The target is a plasmid stabilization system protein from Planctomycetota.

Target sequence: MTYRVVVTGPAKHDIRSNLRWWAENRSAEEANRWFLGIEHEIASLQTMPLRHSLAEEAGLMVVEIRQMPFGLGRRPSHRVLYAVKDDEVIVYRVRAIRQSALSLEELQG

Starting nanobody, numbered sequentially along the chain: QVQLQESGGGLVQAGGSLRLSCAASGTTDDIIIMGWYRQAPGKEREFVATILLGRYISYADSVKGRFTISRDNAKNTVYLQMNSLKPEDTAVYYCAVPVLGSTELFYWGQGTQVTVSS

Every structure and every effect on binding described here comes from computation rather than experiment.

Q: In the starting design, the binder's F106, in CDR3, rests against the target's L36. What does F106→Y do?

A: Predicted affinity is essentially unchanged, and the starting design remains the incumbent. Tyrosine keeps the contact with L36, probably because the ring does the work and the added hydroxyl matters little.

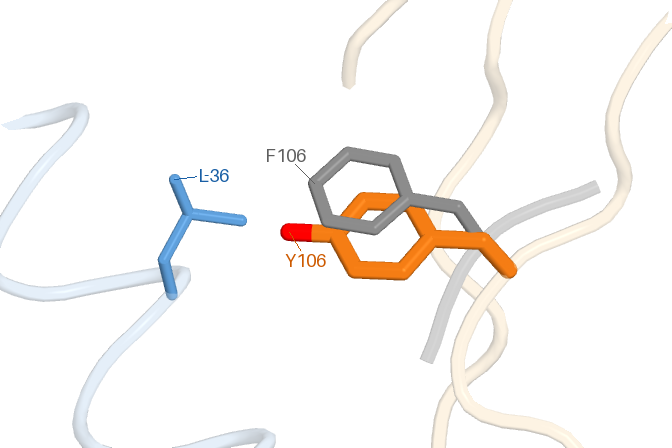
F106→Y beside the target's L36, with the old side chain gray, the new one orange and target residues blue. Throughout, dashed lines are the polar contacts of just the one model drawn; the description keeps to bonds found in a majority of the models.

Q: The binder's S58, in CDR2, touches the target's A28 and E29 and hydrogen-bonds to E29. How does S58→N fare?

A: Predicted affinity increases, and this design becomes the incumbent. N58 lies against E29 without the hydrogen bond or the A28 contact. Elsewhere, the binder's L105 meets the target's E39, while the binder's D30 loses its salt bridge to the target's R16. These contacts do not readily explain the gain.

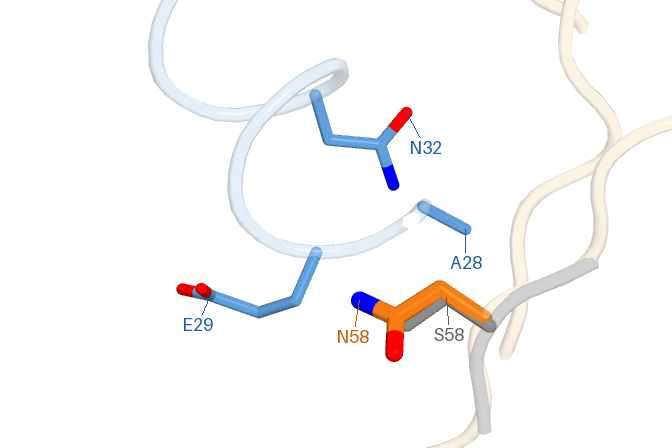
S58→N with the target's A28, E29 and N32.

Q: L53, in the binder's CDR2, packs against the target's L19 and R20. What follows from L53→F?

A: Predicted affinity holds level, so L53 stays. The ring keeps both partners and adds the target's R16. The binder's D30 regains its salt bridge to R16, but its I32 and P98 lose touch with the target's F35 and L36, respectively. A larger hydrophobic group seems to fit, with gains and losses cancelling.

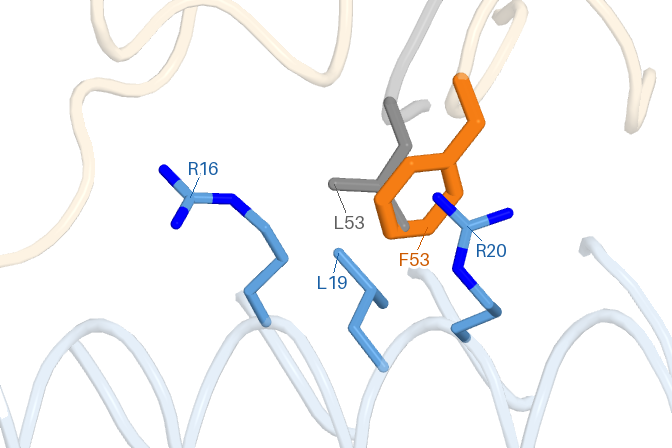
L53→F with the target's R16, L19 and R20.

Q: The binder's Y56, in CDR2, lies on the target's A23 and E24 and hydrogen-bonds to E24. What is the effect of Y56→H?

A: Predicted affinity decreases sharply, and the incumbent stands. Histidine retains only A23, and the binder's L53 also loses the target's L19. The shorter side chain probably cannot reach the E24 carboxylate as tyrosine's hydroxyl does.

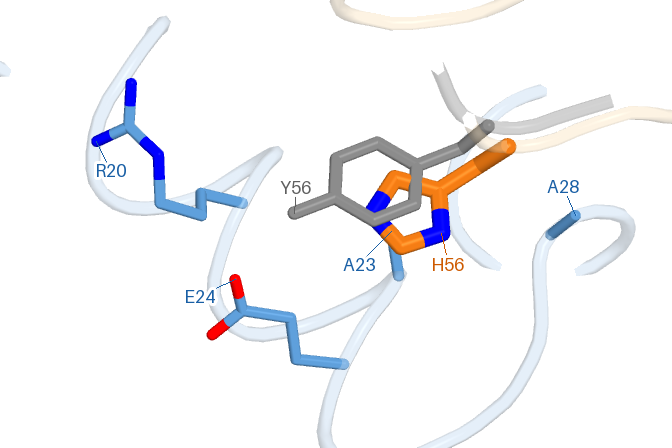
Y56→H with the target's R20, A23, E24 and A28.

Q: This step returns to the binder's L53, which covers the target's L19 and R20. What happens with L53→D?

A: There is a large decrease in predicted affinity, and the substitution is dropped. No reliable binding pose emerges, so new contacts cannot be read. Although the target's arginines are nearby, aspartate probably puts a charge where L19 needs the nonpolar cover that leucine or phenylalanine gives.

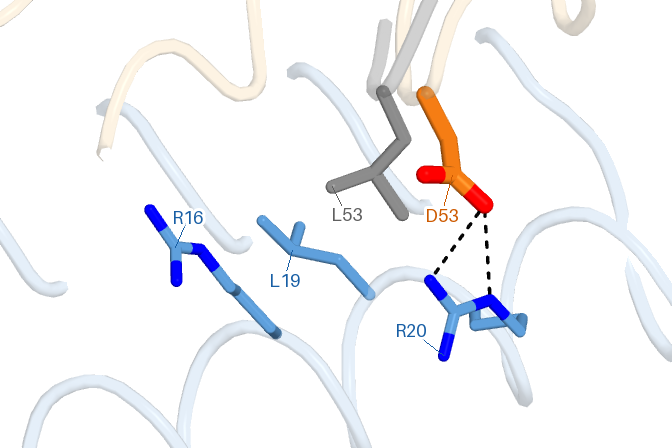
L53→D with the target's R16, L19 and R20.

Q: What does Y56→N do in place of the binder's tyrosine, which contacts the target's A23 and hydrogen-bonds to its E24?

A: Predicted affinity again decreases steeply, and Y56 is kept. The complex cannot be modelled with confidence. Together with histidine, this suggests that hydrogen-bonding ability is not enough without tyrosine's length and broad ring.

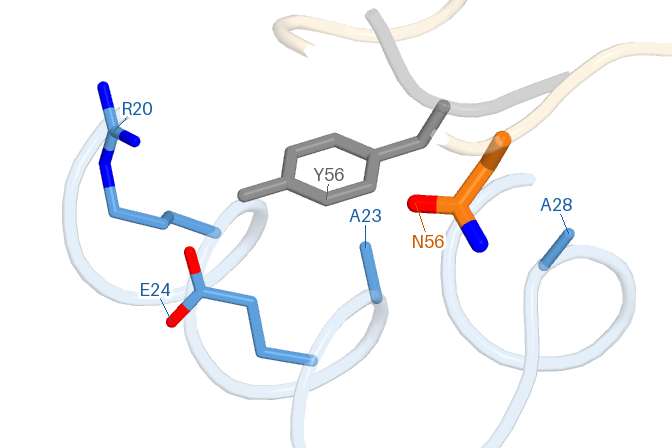
Y56→N with the target's R20, A23, E24 and A28.

Q: In the incumbent, the binder's L52, in CDR2, sits against the target's L19 and A31. How does L52→Y compare?

A: It brings a large decrease in predicted affinity and is not adopted. The binder's placement becomes uncertain. L19 and A31 lie on separate helices, and the nonpolar space between them may not suit a long ring with a polar tip.

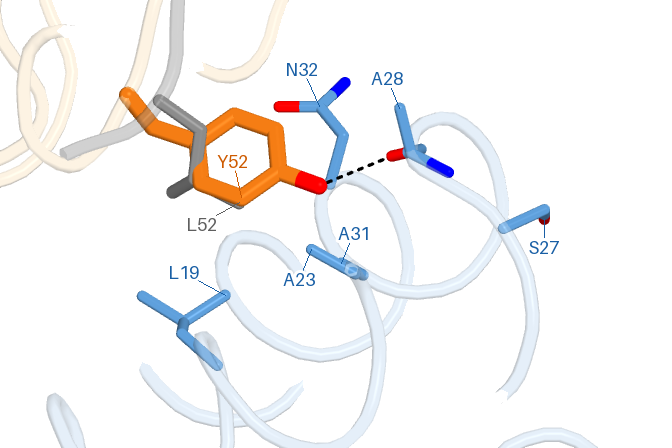
L52→Y with the target's L19, A23, S27, A28, A31 and N32.

Q: The binder's L100, in CDR3, contacts the target's I15, F35 and E39. What comes of L100→I?

A: Predicted affinity decreases, so leucine stays. Isoleucine keeps F35 and E39 and reaches the target's V7 and K12, but loses I15. The hydrogen bond from the binder's T50 to the target's N32 also disappears. Branching next to the backbone may fit this hydrophobic patch less well.

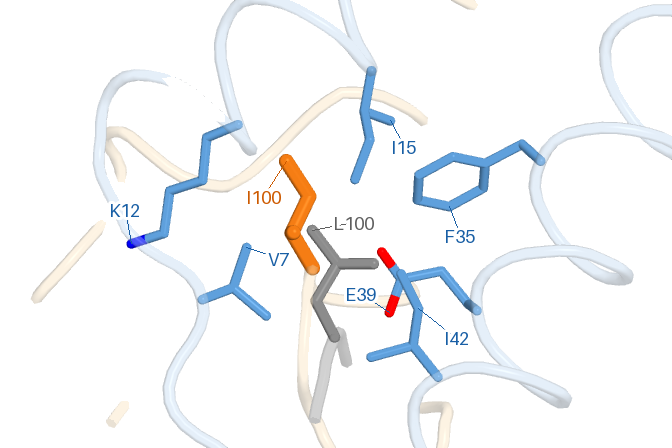
L100→I with the target's V7, K12, I15, F35, E39 and I42.

Q: Starting again from the binder's L100 on the target's I15, F35 and E39, what does L100→Y do?

A: Predicted affinity is about the same, and the incumbent is retained. Tyrosine adds the target's V7 and K12 while keeping all of leucine's partners. The binder's T50 loses its hydrogen bond here too, so that loss alone is unlikely to explain isoleucine's result. Contact with I15 may be the difference.

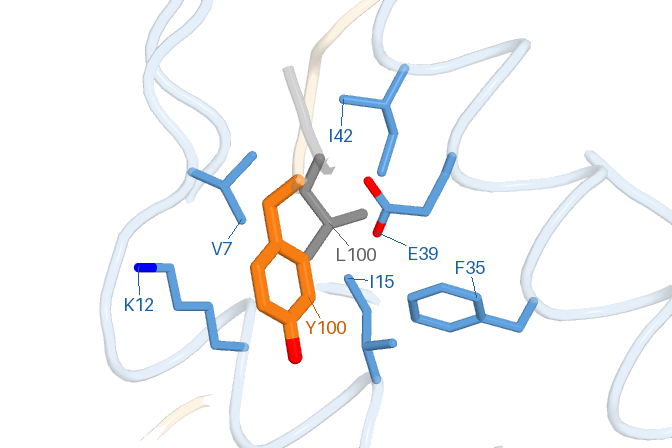
L100→Y with the target's V7, K12, I15, F35, E39 and I42.

Q: The binder's L52 touches the target's L19 and A31. What is the result of L52→P?

A: Predicted affinity decreases greatly, and the substitution is discarded. No dependable pose is found. Proline is nonpolar, but it lacks leucine's reach and constrains the backbone, which could distort CDR2.

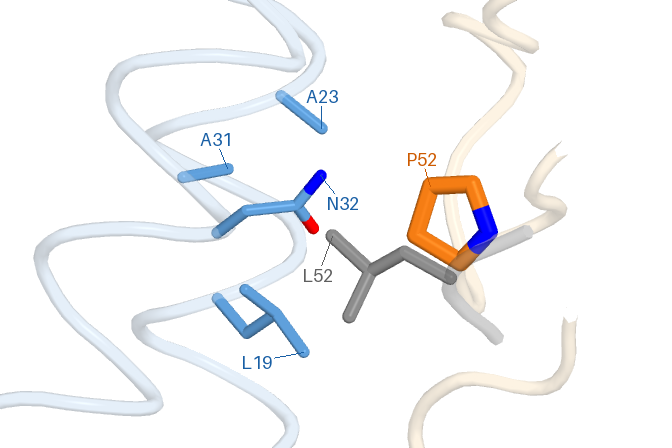
L52→P with the target's L19, A23, A31 and N32.

Q: How does L52→H fare at the same binder position, where leucine meets the target's L19 and A31?

A: Here too predicted affinity decreases heavily, leaving L52 in place. The pose is again uncertain. Histidine's flat, polar ring is presumably a poor match, and the results at this position suggest a need for both leucine's shape and its hydrophobicity.

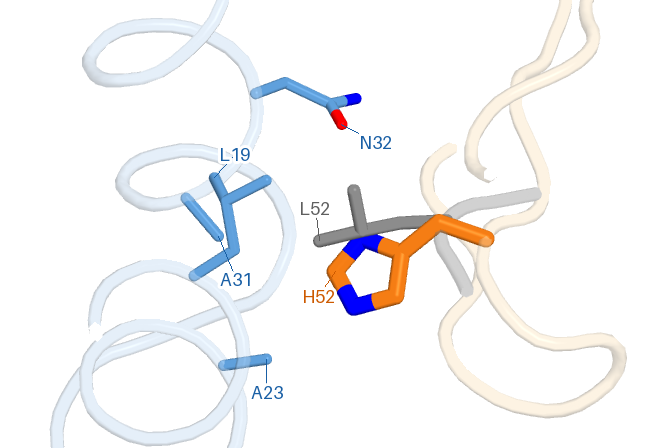
L52→H, laid onto the earlier design's pose, with the target's L19, A23, A31 and N32.

Q: The binder's F106 leans on the target's L36. What does F106→L change?

A: Predicted affinity decreases, and phenylalanine is kept. Leucine makes no consistent contact with the target. Since tyrosine was tolerated, an aromatic ring's reach seems to matter more than hydrophobicity alone.

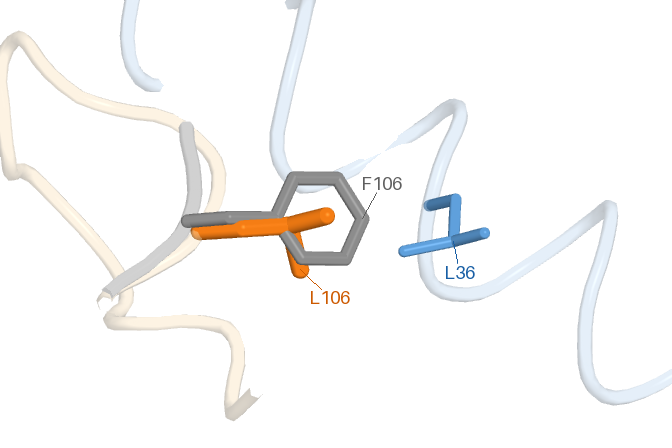
F106→L with the target's L36.

Q: T103, in the binder's CDR3, rests on the target's Q46. What follows from T103→S?

A: Predicted affinity hardly moves, and T103 stays. Without the methyl group, serine only grazes Q46, which suggests that this contact contributes little.

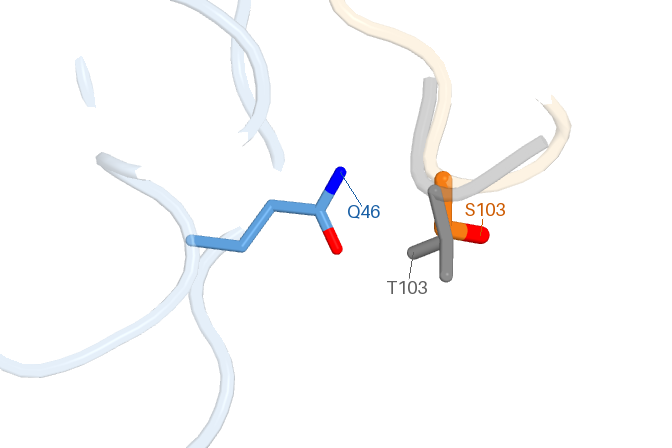
T103→S with the target's Q46.

Q: The binder's V99, in CDR3, only brushes the target's E39. What is the effect of V99→D?

A: There is no real change in predicted affinity, and the incumbent stands. Aspartate also just brushes E39, probably too loosely for the like charges to cost much. Contacts elsewhere shuffle: the binder's T50, for example, loses its hydrogen bond to the target's N32, while its L52 gains contact with that residue.

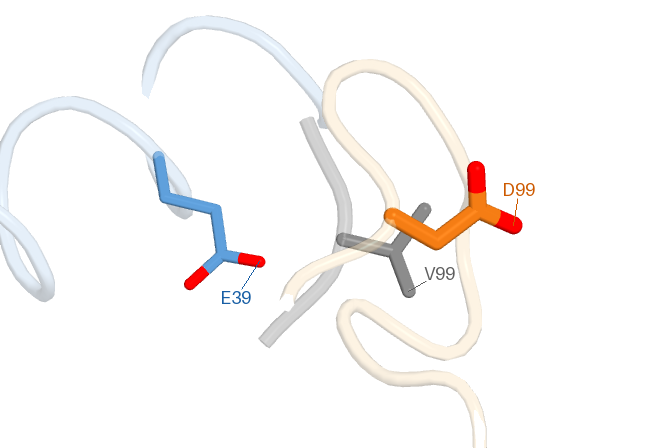
V99→D with the target's E39.

Q: The binder's N58 lies against the target's E29. What happens with N58→R?

A: Predicted affinity decreases by a wide margin, so N58 remains. Arginine touches the target's A28, E29 and N32, yet forms no salt bridge with E29. The added contacts do not account for the loss, though a long charged chain may crowd a site that accommodates serine or asparagine.

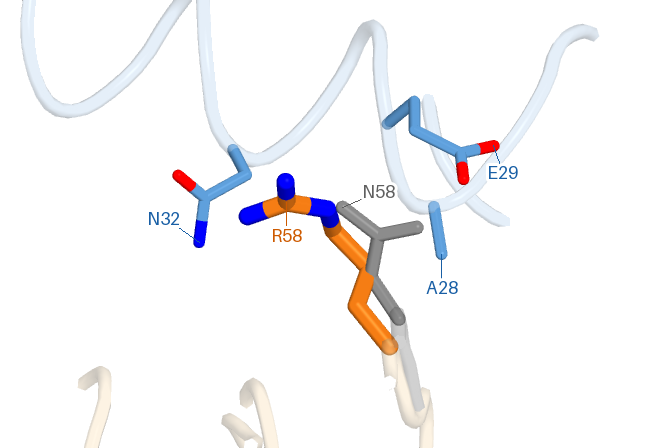
N58→R with the target's A28, E29 and N32.

Q: P98, in the binder's CDR3, packs against the target's F35 and L36. How does P98→S compare?

A: Predicted affinity increases, and this design, which also carries N58, becomes the incumbent. Serine makes only faint contact with F35 and L36. However, the binder's I33 now reaches L36, its D30 regains the salt bridge to the target's R16, and its L100 trades the target's E39 for K12. A small, more flexible residue may let the neighboring loops settle better.

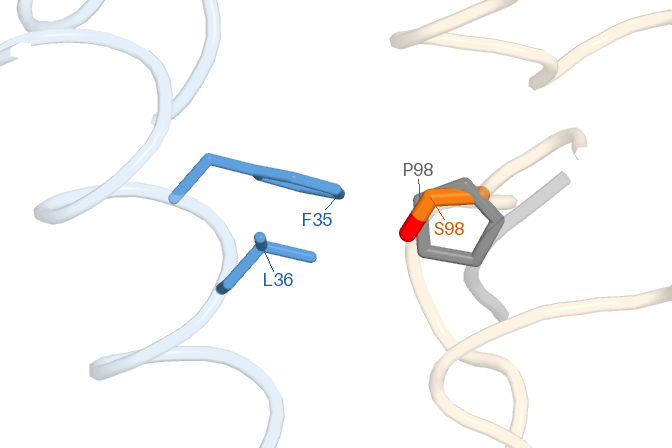
P98→S with the target's F35 and L36.

Q: The binder's S98 lightly touches the target's F35 and L36. What does S98→N do?

A: Predicted affinity decreases, and serine is kept. Asparagine presses on F35, while the binder's I33 loses the target's N32. The larger polar group may sit poorly against this hydrophobic surface and displace its neighbors.

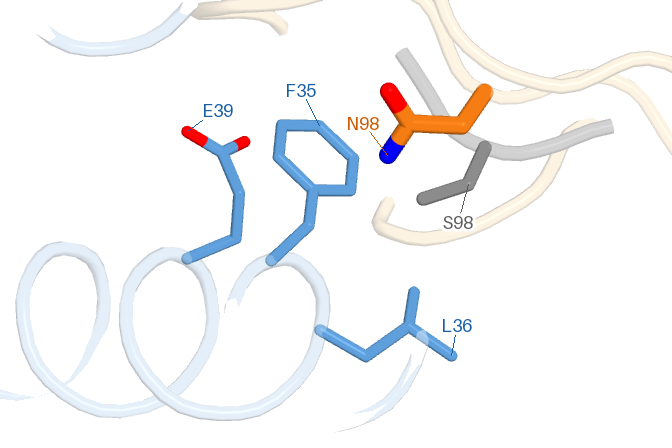
S98→N with the target's F35, L36 and E39.

The best design overall carries S58→N and P98→S. Its interface is modelled with confidence, and its predicted affinity is far higher than that of the starting design.

Final sequence: QVQLQESGGGLVQAGGSLRLSCAASGTTDDIIIMGWYRQAPGKEREFVATILLGRYINYADSVKGRFTISRDNAKNTVYLQMNSLKPEDTAVYYCAVSVLGSTELFYWGQGTQVTVSS

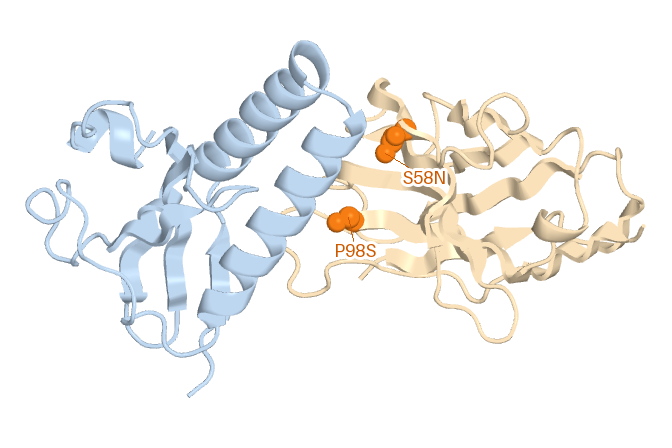
The final complex, with the target pale blue, the binder pale orange and the side chains that differ from the start as orange spheres.

On this largely helical surface, the predictions favor nonpolar packing flanked by polar contacts. In the binder's CDR2, they favor leucine at 52 by the target's A31, leucine or phenylalanine at 53 over the target's L19, and tyrosine at 56 to hydrogen-bond with the target's E24. Position 58 does best with asparagine beside the target's E29. In CDR3, they favor serine at 98, leucine or tyrosine at 100 against the target's I15 and F35, and an aromatic ring at 106 on the target's L36. Positions 99 and 103 tolerate the substitutions tried.

The final model also has salt bridges from the binder's D30 to the target's K12 and R16, and from the binder's R55 to the target's E24, while the binder's I32 and I33 cover the target's F35. No step tests those binder positions.

The predictions weigh most heavily against tyrosine, proline or histidine at binder position 52, aspartate at 53, histidine or asparagine at 56, and arginine at 58. Less severely, they disfavor asparagine at 98, isoleucine at 100 and leucine at 106.